Changes to a minibinder against an SGNH hydrolase-type esterase

The target was the SGNH hydrolase-type esterase domain-containing protein from Halioglobus sp. HI00S01.

Target sequence: MFGDSLSAGYASWATLLTIEGYAHVRNTARGGKRMVDLEVPGWLRCSRRGGYRNDEVIIWLGSNDAFTNVQMPLFRTRLIDALQILQGRGCFVYMALPPRFEAAPALDESIPSYRDTILGVTAGYDNVEIWDIPHPGNMTFDGIHQTLALQRQQFLWVKNKLGISEDDRATGFVGKATTVR

Starting binder: MRDRDDDGDDYDYEDLEKLLKQAEVILRLVEEAARRTGKENDPEYVRRLSDIKRMLEKAKSWIKRGEDPDVVLDLLDRLIDEEARLYRWLQQ

Folding the sequences together gives this model.
């Protein structure tokens, strides 16, 4: 998992997946991270062999690129570079779009351009699934960041998109290499 | 200078440091859950917390000395798994 402050911290949707026992999410998210800051680490290995889900990567970036007016040619180039590396390693990518910021319209103004660029670029990749994670503005505390209730809602949304049931909880989607036996 | 193919580039260790931060965040959640559930003096909890703290300090040391990223990652995976299991044990 690569992300920014929407995925970083104390009770994020990604932390909830891990501590509730549904999946082991390697969460490298940090506040302020941009798509142009993404460097795919050399230790990241992806494999679809043996029925493991350790070949899956979640990316939720782009909001801070928009907020800081990252030039679109640079954003597109860095997105392509990351996707080429991940594709070459056999990774499947869940690309979450930067959300609309309904309660922060000044910050939301450029968001559609970055969303459209991600959609346009990823259409050329057969190993990418687009996610549009619900982010209602009235469930943010500052127009940007989730309340605890929204973090839990997004955790449940992601759990459902990954096909993780309550029965799977006890049998351990734990870690990238862990499978139900 | 390490070979380009062999190097633990700064990005390799930057994201490992974020996984270490994730482990520290989860450790805080575990300690809060132990207080909330009144189990902070349970011998099973004390033993498992001690093991977790030892693994955490080992991971910090290995990252600082530039240990093989795959070896560090394996330690971080085991650390986070044990934290999550202890968290769930506290909820029972």

All structures and outcomes here were predicted by computation, and none was checked by experiment.

Design 1. Q22M+D77N+D81F changed three polar binder residues. Gln22, on helix 1, had hydrogen bonded to the target backbone at Val25 and Asn27. On helix 3, Asp77 had formed a salt bridge with target Arg26, and Asp81 a hydrogen bond with target His24. The design was far inferior by the score. No reliable pose emerged, perhaps because so many polar anchors went at once.

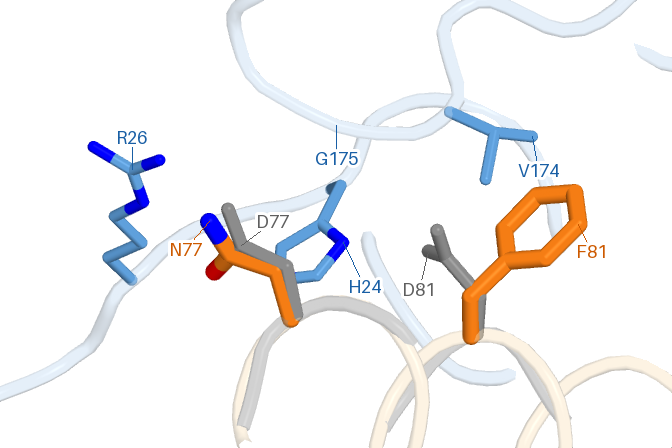
D81F and D77N, overlaid on the parent's pose near target His24 and Arg26, with old side chains gray, new ones orange and target residues blue. Only one of the repeated predictions is pictured each time, with dashes for its possible hydrogen bonds; only those that persist from model to model count as bonds in the text.

Design 2. P69V+Y87E altered helix 3, where Pro69 had rested on target Trp43 and Tyr87 on target Ile19. The pair was predicted to destabilize the complex severely. The binder could not be placed with confidence; a charge probably suits the nonpolar Ile19 poorly, though Val69 may share the blame.

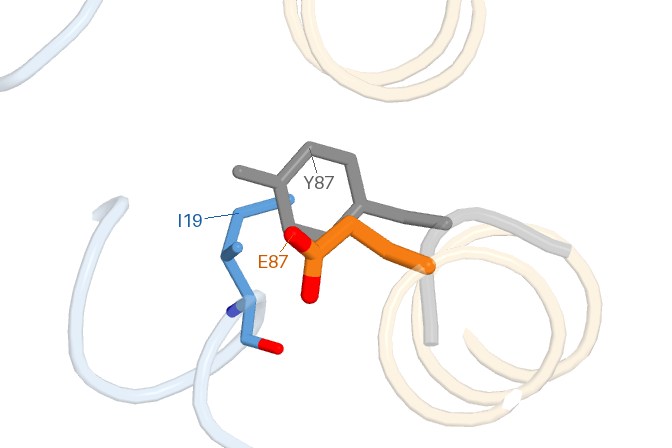
Y87E beside target Ile19.

Design 3. In D12W+E14W+D81Y, aromatics replaced three acids. Binder Asp12 had hydrogen bonded to target Gly42 and Trp43, Glu14 had paired with target Arg30, and Asp81 had bonded to target His24. By the score, this fell far below the parent. Trp12 kept only packing against target Trp43, the other rings hardly reached their partners, and binder Leu16, Leu19 and Pro69 left Trp43. Bulk apparently could not replace the polar bonds.

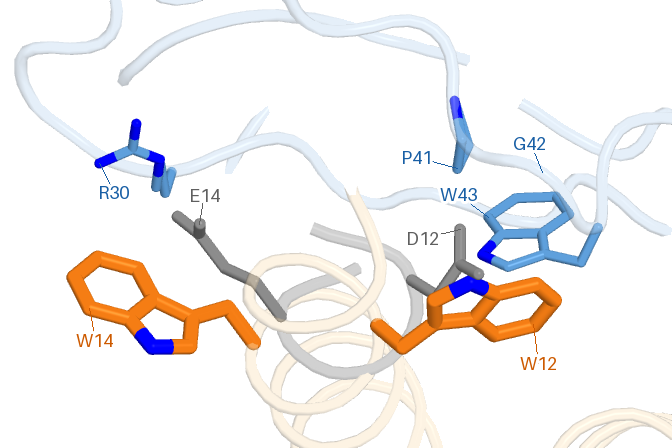
D12W and E14W with target Arg30, Gly42 and Trp43.

Design 4. D15Y+L29I+E32D lay along helix 1. Asp15 had touched target Thr28 and Trp43, Leu29 had packed against target Tyr10 and Ile19, and Glu32 had hydrogen bonded to that tyrosine. The changes were predicted to stabilize the complex, and this design became the parent. Tyr15 reached target Phe2, Thr28, Glu39, Pro41 and Trp43, and hydrogen bonded to Lys33 and the Glu39 backbone. Ile29 kept the same partners and Asp32 only grazed Tyr10, so the ring filling a partly nonpolar site was the likeliest cause.

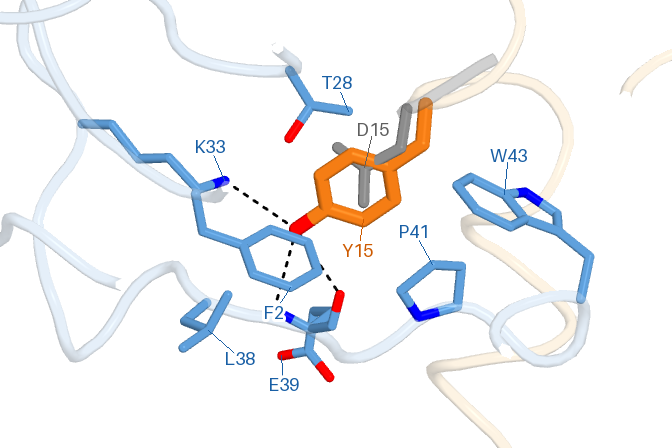
D15Y among target Phe2, Thr28, Lys33, Glu39, Pro41 and Trp43.

Design 5. D12Y+E14L replaced binder Asp12, still bonded to target Gly42 and Trp43, and Glu14, now only brushing target Arg30. A large destabilization was predicted. Tyr12 lay against Trp43 without hydrogen bonds, Leu14 found no stable partner, and the binder shifted. As in design 3, a ring at position 12 may have unseated this end of the helix.

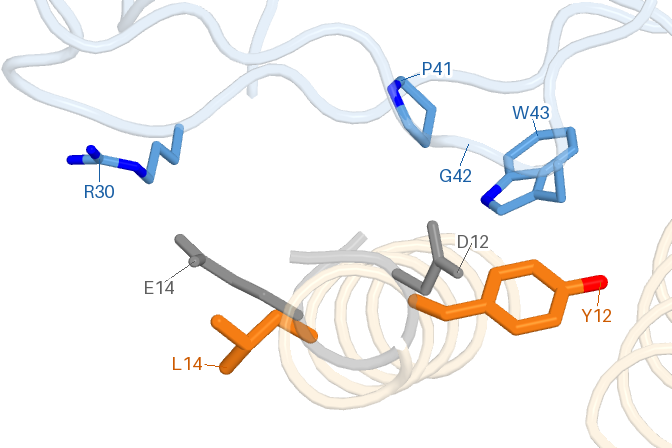
D12Y and E14L near target Arg30, Gly42 and Trp43.

Design 6. L19F+Q92K changed binder Leu19, which sat against target Arg26, Thr28 and Trp43, and the terminal Gln92, which skimmed target Gly172 and Phe173. The result was markedly inferior by the score. Lys92 had no lasting contact. Phe19 kept the leucine's partners, but binder Asp12 lost its backbone bond to Trp43 and Leu16 its packing there, suggesting that the ring crowded its neighbors.

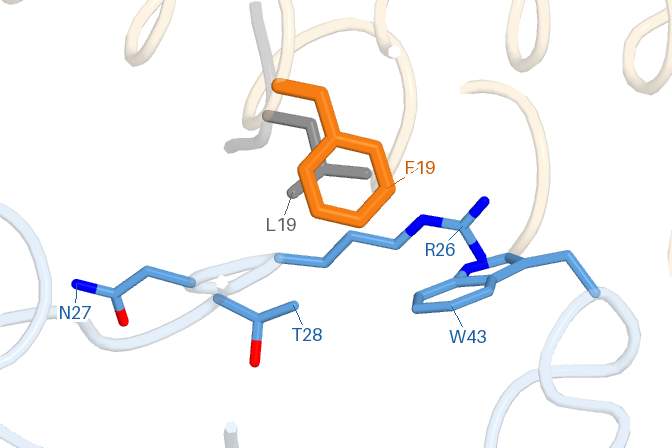
L19F against target Arg26, Thr28 and Trp43.

Design 7. K18A+V25N+R85A involved binder Lys18, which lay against target Thr28 and the like-charged Arg30; Val25, which touched target Tyr10; and Arg85, at the fringe of target Thr171 and Gly172. This design was superior by the score and was carried forward. Ala18 kept the packing, while binder Glu14 gained salt bridges to target Arg30 and Lys33. Ala85 settled on target Phe173 and Val174, and Asn25 made only light contact. Relieved repulsion and a closer fit could both have helped.

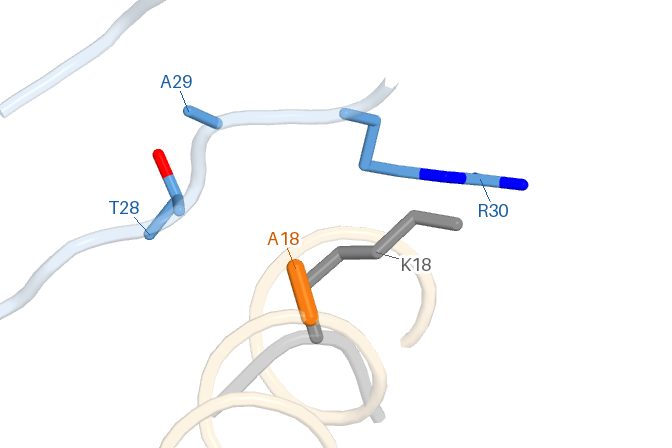
K18A beside target Thr28 and Arg30.

Design 8. L73F+E82Q+A84D fell on helix 3. Leu73 had touched target Arg26 and Trp43, Glu82 target Val174, and Ala84 target Thr18. Together they were predicted to destabilize the complex greatly. Phe73 retained only Trp43, Gln82 lost steady contact, and Asp84 scarcely met the target. Binder Asp77 also lost its bond to target His24, so larger side chains may have disturbed the seating of this helix.

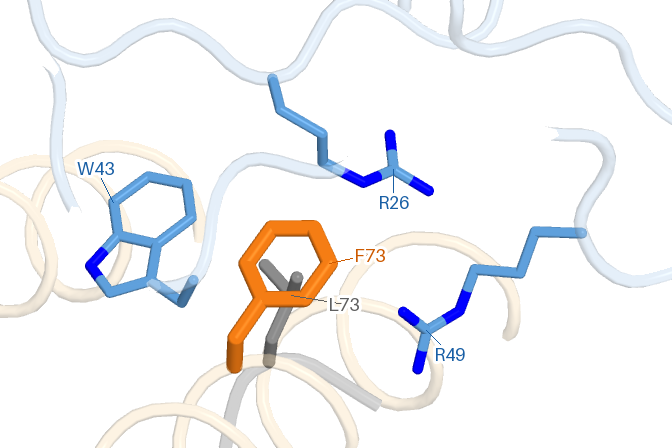
L73F with target Arg26 and Trp43.

Design 9. D12F+I29M+D77Q replaced binder Asp12, at target Gly42 and Trp43; Ile29, against target Tyr10, Ala11 and Ile19; and Asp77, bonded to target His24 and Arg26. The score placed it well below the parent. Met29 preserved its packing, but Phe12 made no hydrogen bonds, and Gln77 kept only an uncharged bond to Arg26. The lost polar anchors seemed the likelier cause.

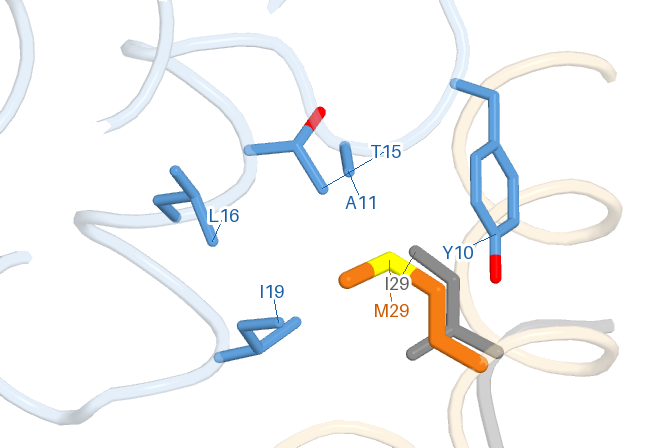
I29M near target Tyr10, Ala11 and Ile19.

Design 10. M1Y+D32I changed binder Met1, which had no regular partner, and Asp32, which in this parent hydrogen bonded to target Tyr10. Predicted stability was essentially unchanged, and the parent was kept. Neither new residue held a contact, so the bond to Tyr10 appeared dispensable.

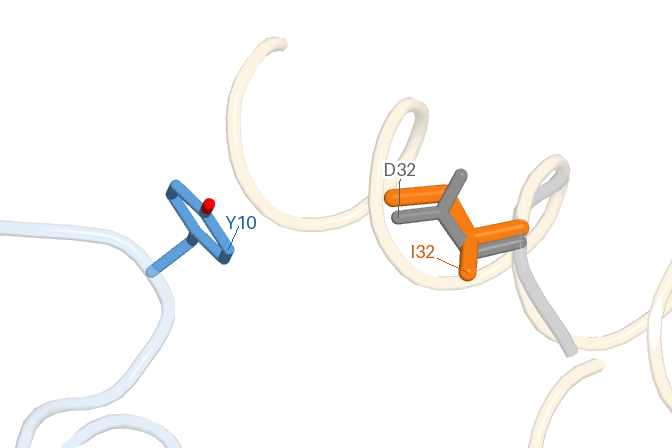
D32I beside target Tyr10.

Design 11. N25H+Y87R replaced binder Asn25, loosely beside target Ala8, Gly9 and Tyr10, and Tyr87, on target Ile19. It proved inferior by the score. His25 packed against Tyr10, but binder Asp32 lost its bond there, and Arg87 hardly touched Ile19. As in design 2, a charged residue was probably a poor substitute for the ring.

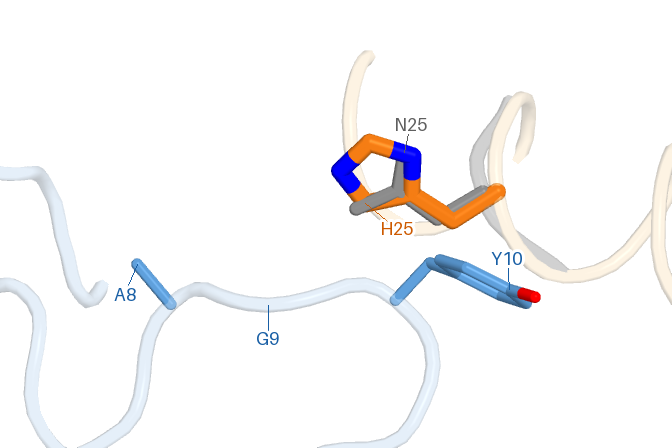
N25H next to target Ala8, Gly9 and Tyr10.

Design 12. R28K+I29Q+L86I changed binder Arg28, on target Tyr10; Ile29, on target Tyr10, Ala11 and Ile19; and Leu86, just reaching target Gly172. The prediction was a less stable complex. Lys28 stayed on Tyr10, and Gln29 gained a bond to its backbone but left Ala11. Ile86 lost contact, as did binder Arg48, Glu82 and Ala85 along target Gly172 to Val174. Either that loosening or a polar group in a nonpolar patch could explain it.

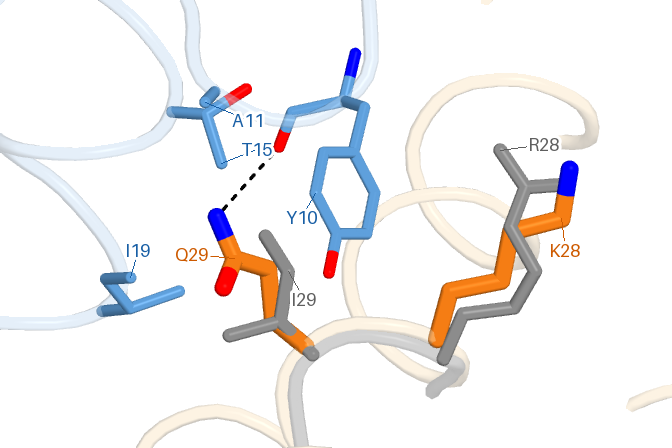
I29Q and R28K with target Tyr10, Ala11 and Ile19.

Design 13. D12E+Q22E put glutamate in place of binder Asp12, bonded to target Gly42 and Trp43, and Gln22, which now only packed against target Asn27. The pair was predicted to stabilize the complex, giving a new parent. Glu12 kept the old bonds, added one to the Trp43 backbone and reached target Pro41. Glu22 hydrogen bonded to target Thr15, and binder Asn25 to the target Gly9 backbone. These added bonds plausibly accounted for the gain.

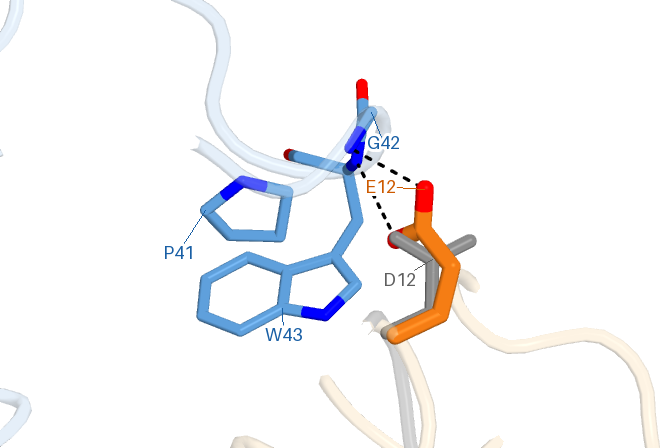
D12E at target Pro41, Gly42 and Trp43.

Design 14. Y15L+E22R replaced binder Tyr15, nestled among target Phe2, Thr28, Glu39, Pro41 and Trp43, and Glu22, bonded to target Thr15. By the score, it was greatly inferior. No dependable pose was found. Leucine lacks the ring's reach and hydroxyl, and arginine reverses the charge at position 22, so either might have been responsible.

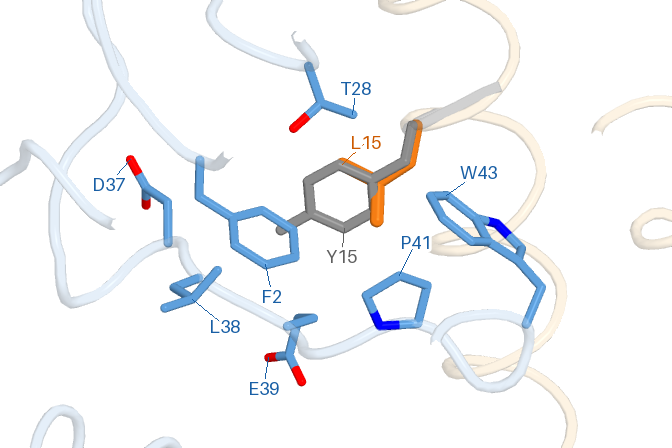
Y15L overlaid on the parent's pose, among target Phe2, Thr28, Glu39, Pro41 and Trp43.

Design 15. D70L+A84E changed binder Asp70, salt bridged to target Arg45, and Ala84, against target Thr18. Strong destabilization of the complex was predicted. Leu70 moved against target Arg48, while binder Glu84 and Asp81 paired with target Arg26. The pose shifted and binder Glu12 lost its hold on target Pro41 and Gly42, so the new salt bridges may have pulled the binder out of register.

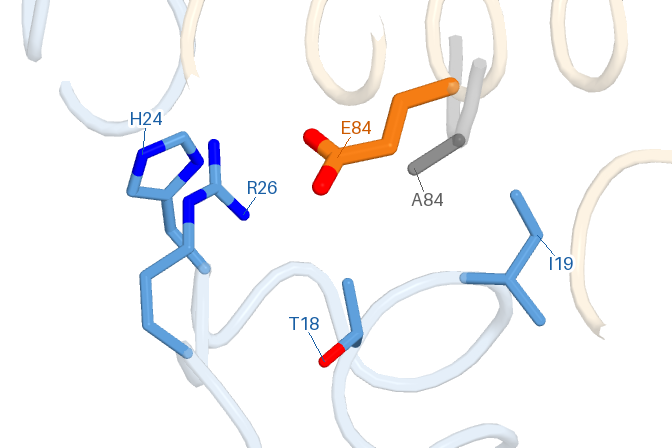
A84E near target Thr18, His24 and Arg26.

Design 16. E12D+R28Q+D70L altered binder Glu12, on target Pro41 to Trp43; Arg28, now barely at target Tyr10; and Asp70, paired with target Arg45. It scored level with the parent, which was retained. Asp12 made its earlier bonds, Gln28 remained marginal, and Leu70 packed on target Trp43. This tolerance pointed to Glu84 as the problem in design 15, and hinted that Glu22 had mattered more than Glu12 in design 13.

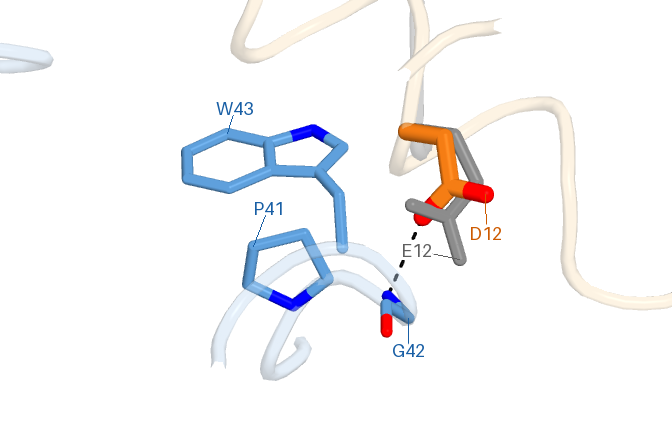
E12D at target Pro41, Gly42 and Trp43.

Design 17. L73E+D77F+L86I replaced binder Leu73, on target Arg26 and Trp43; Asp77, bonded to target His24 and Arg26; and Leu86, near target Gly172. The design was much inferior by the score. Glu73 touched only Trp43, Phe77 only Arg26, and Ile86 nothing consistently, while binder Glu12 lost its backbone-directed bonds. Exchanging the charged and nonpolar positions probably mismatched both sites.

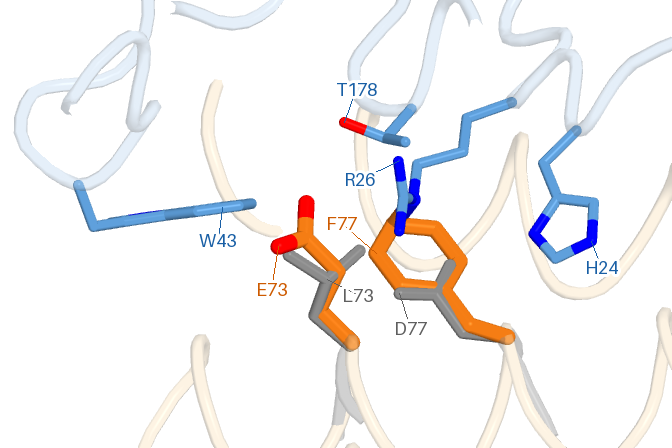
D77F and L73E with target His24, Arg26 and Trp43.

Design 13 was the best overall, far superior to the start by the score and with a confidently predicted interface. It carried D12E+D15Y+K18A+Q22E+V25N+L29I+E32D+R85A.

Final binder: MRDRDDDGDDYEYEYLEALLKEAENILRIVEDAARRTGKENDPEYVRRLSDIKRMLEKAKSWIKRGEDPDVVLDLLDRLIDEEAALYRWLQQ

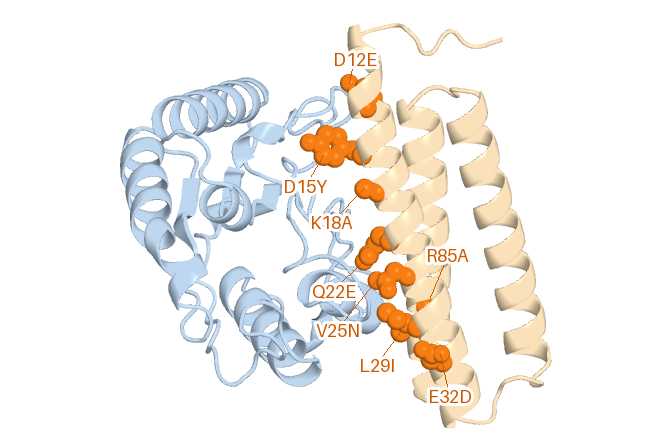
The final complex, with the target pale blue, the binder pale orange and the changed side chains as orange spheres.

Because changes always came in groups, preferences at single positions remain inferences. On binder helix 1, the predictions favored an acid at 12 for the target Gly42–Trp43 backbone, tyrosine at 15 for the site around target Phe2 and Pro41, and leucine at 19. They also favored alanine at 18 beside target Arg30, glutamate at 22 for target Thr15, and a nonpolar residue at 29 for target Tyr10 and Ile19.

On helix 3, they favored leucine at 73 against target Trp43, aspartates at 77 and 81 for target Arg26 and His24, alanines at 84 and 85, and tyrosine at 87 on target Ile19. Binder positions 1, 28, 32 and 70 appeared tolerant. The predictions argued against aromatics at 12, 19, 73, 77 or 81, acids at 73 or 84, and charged residues at 87.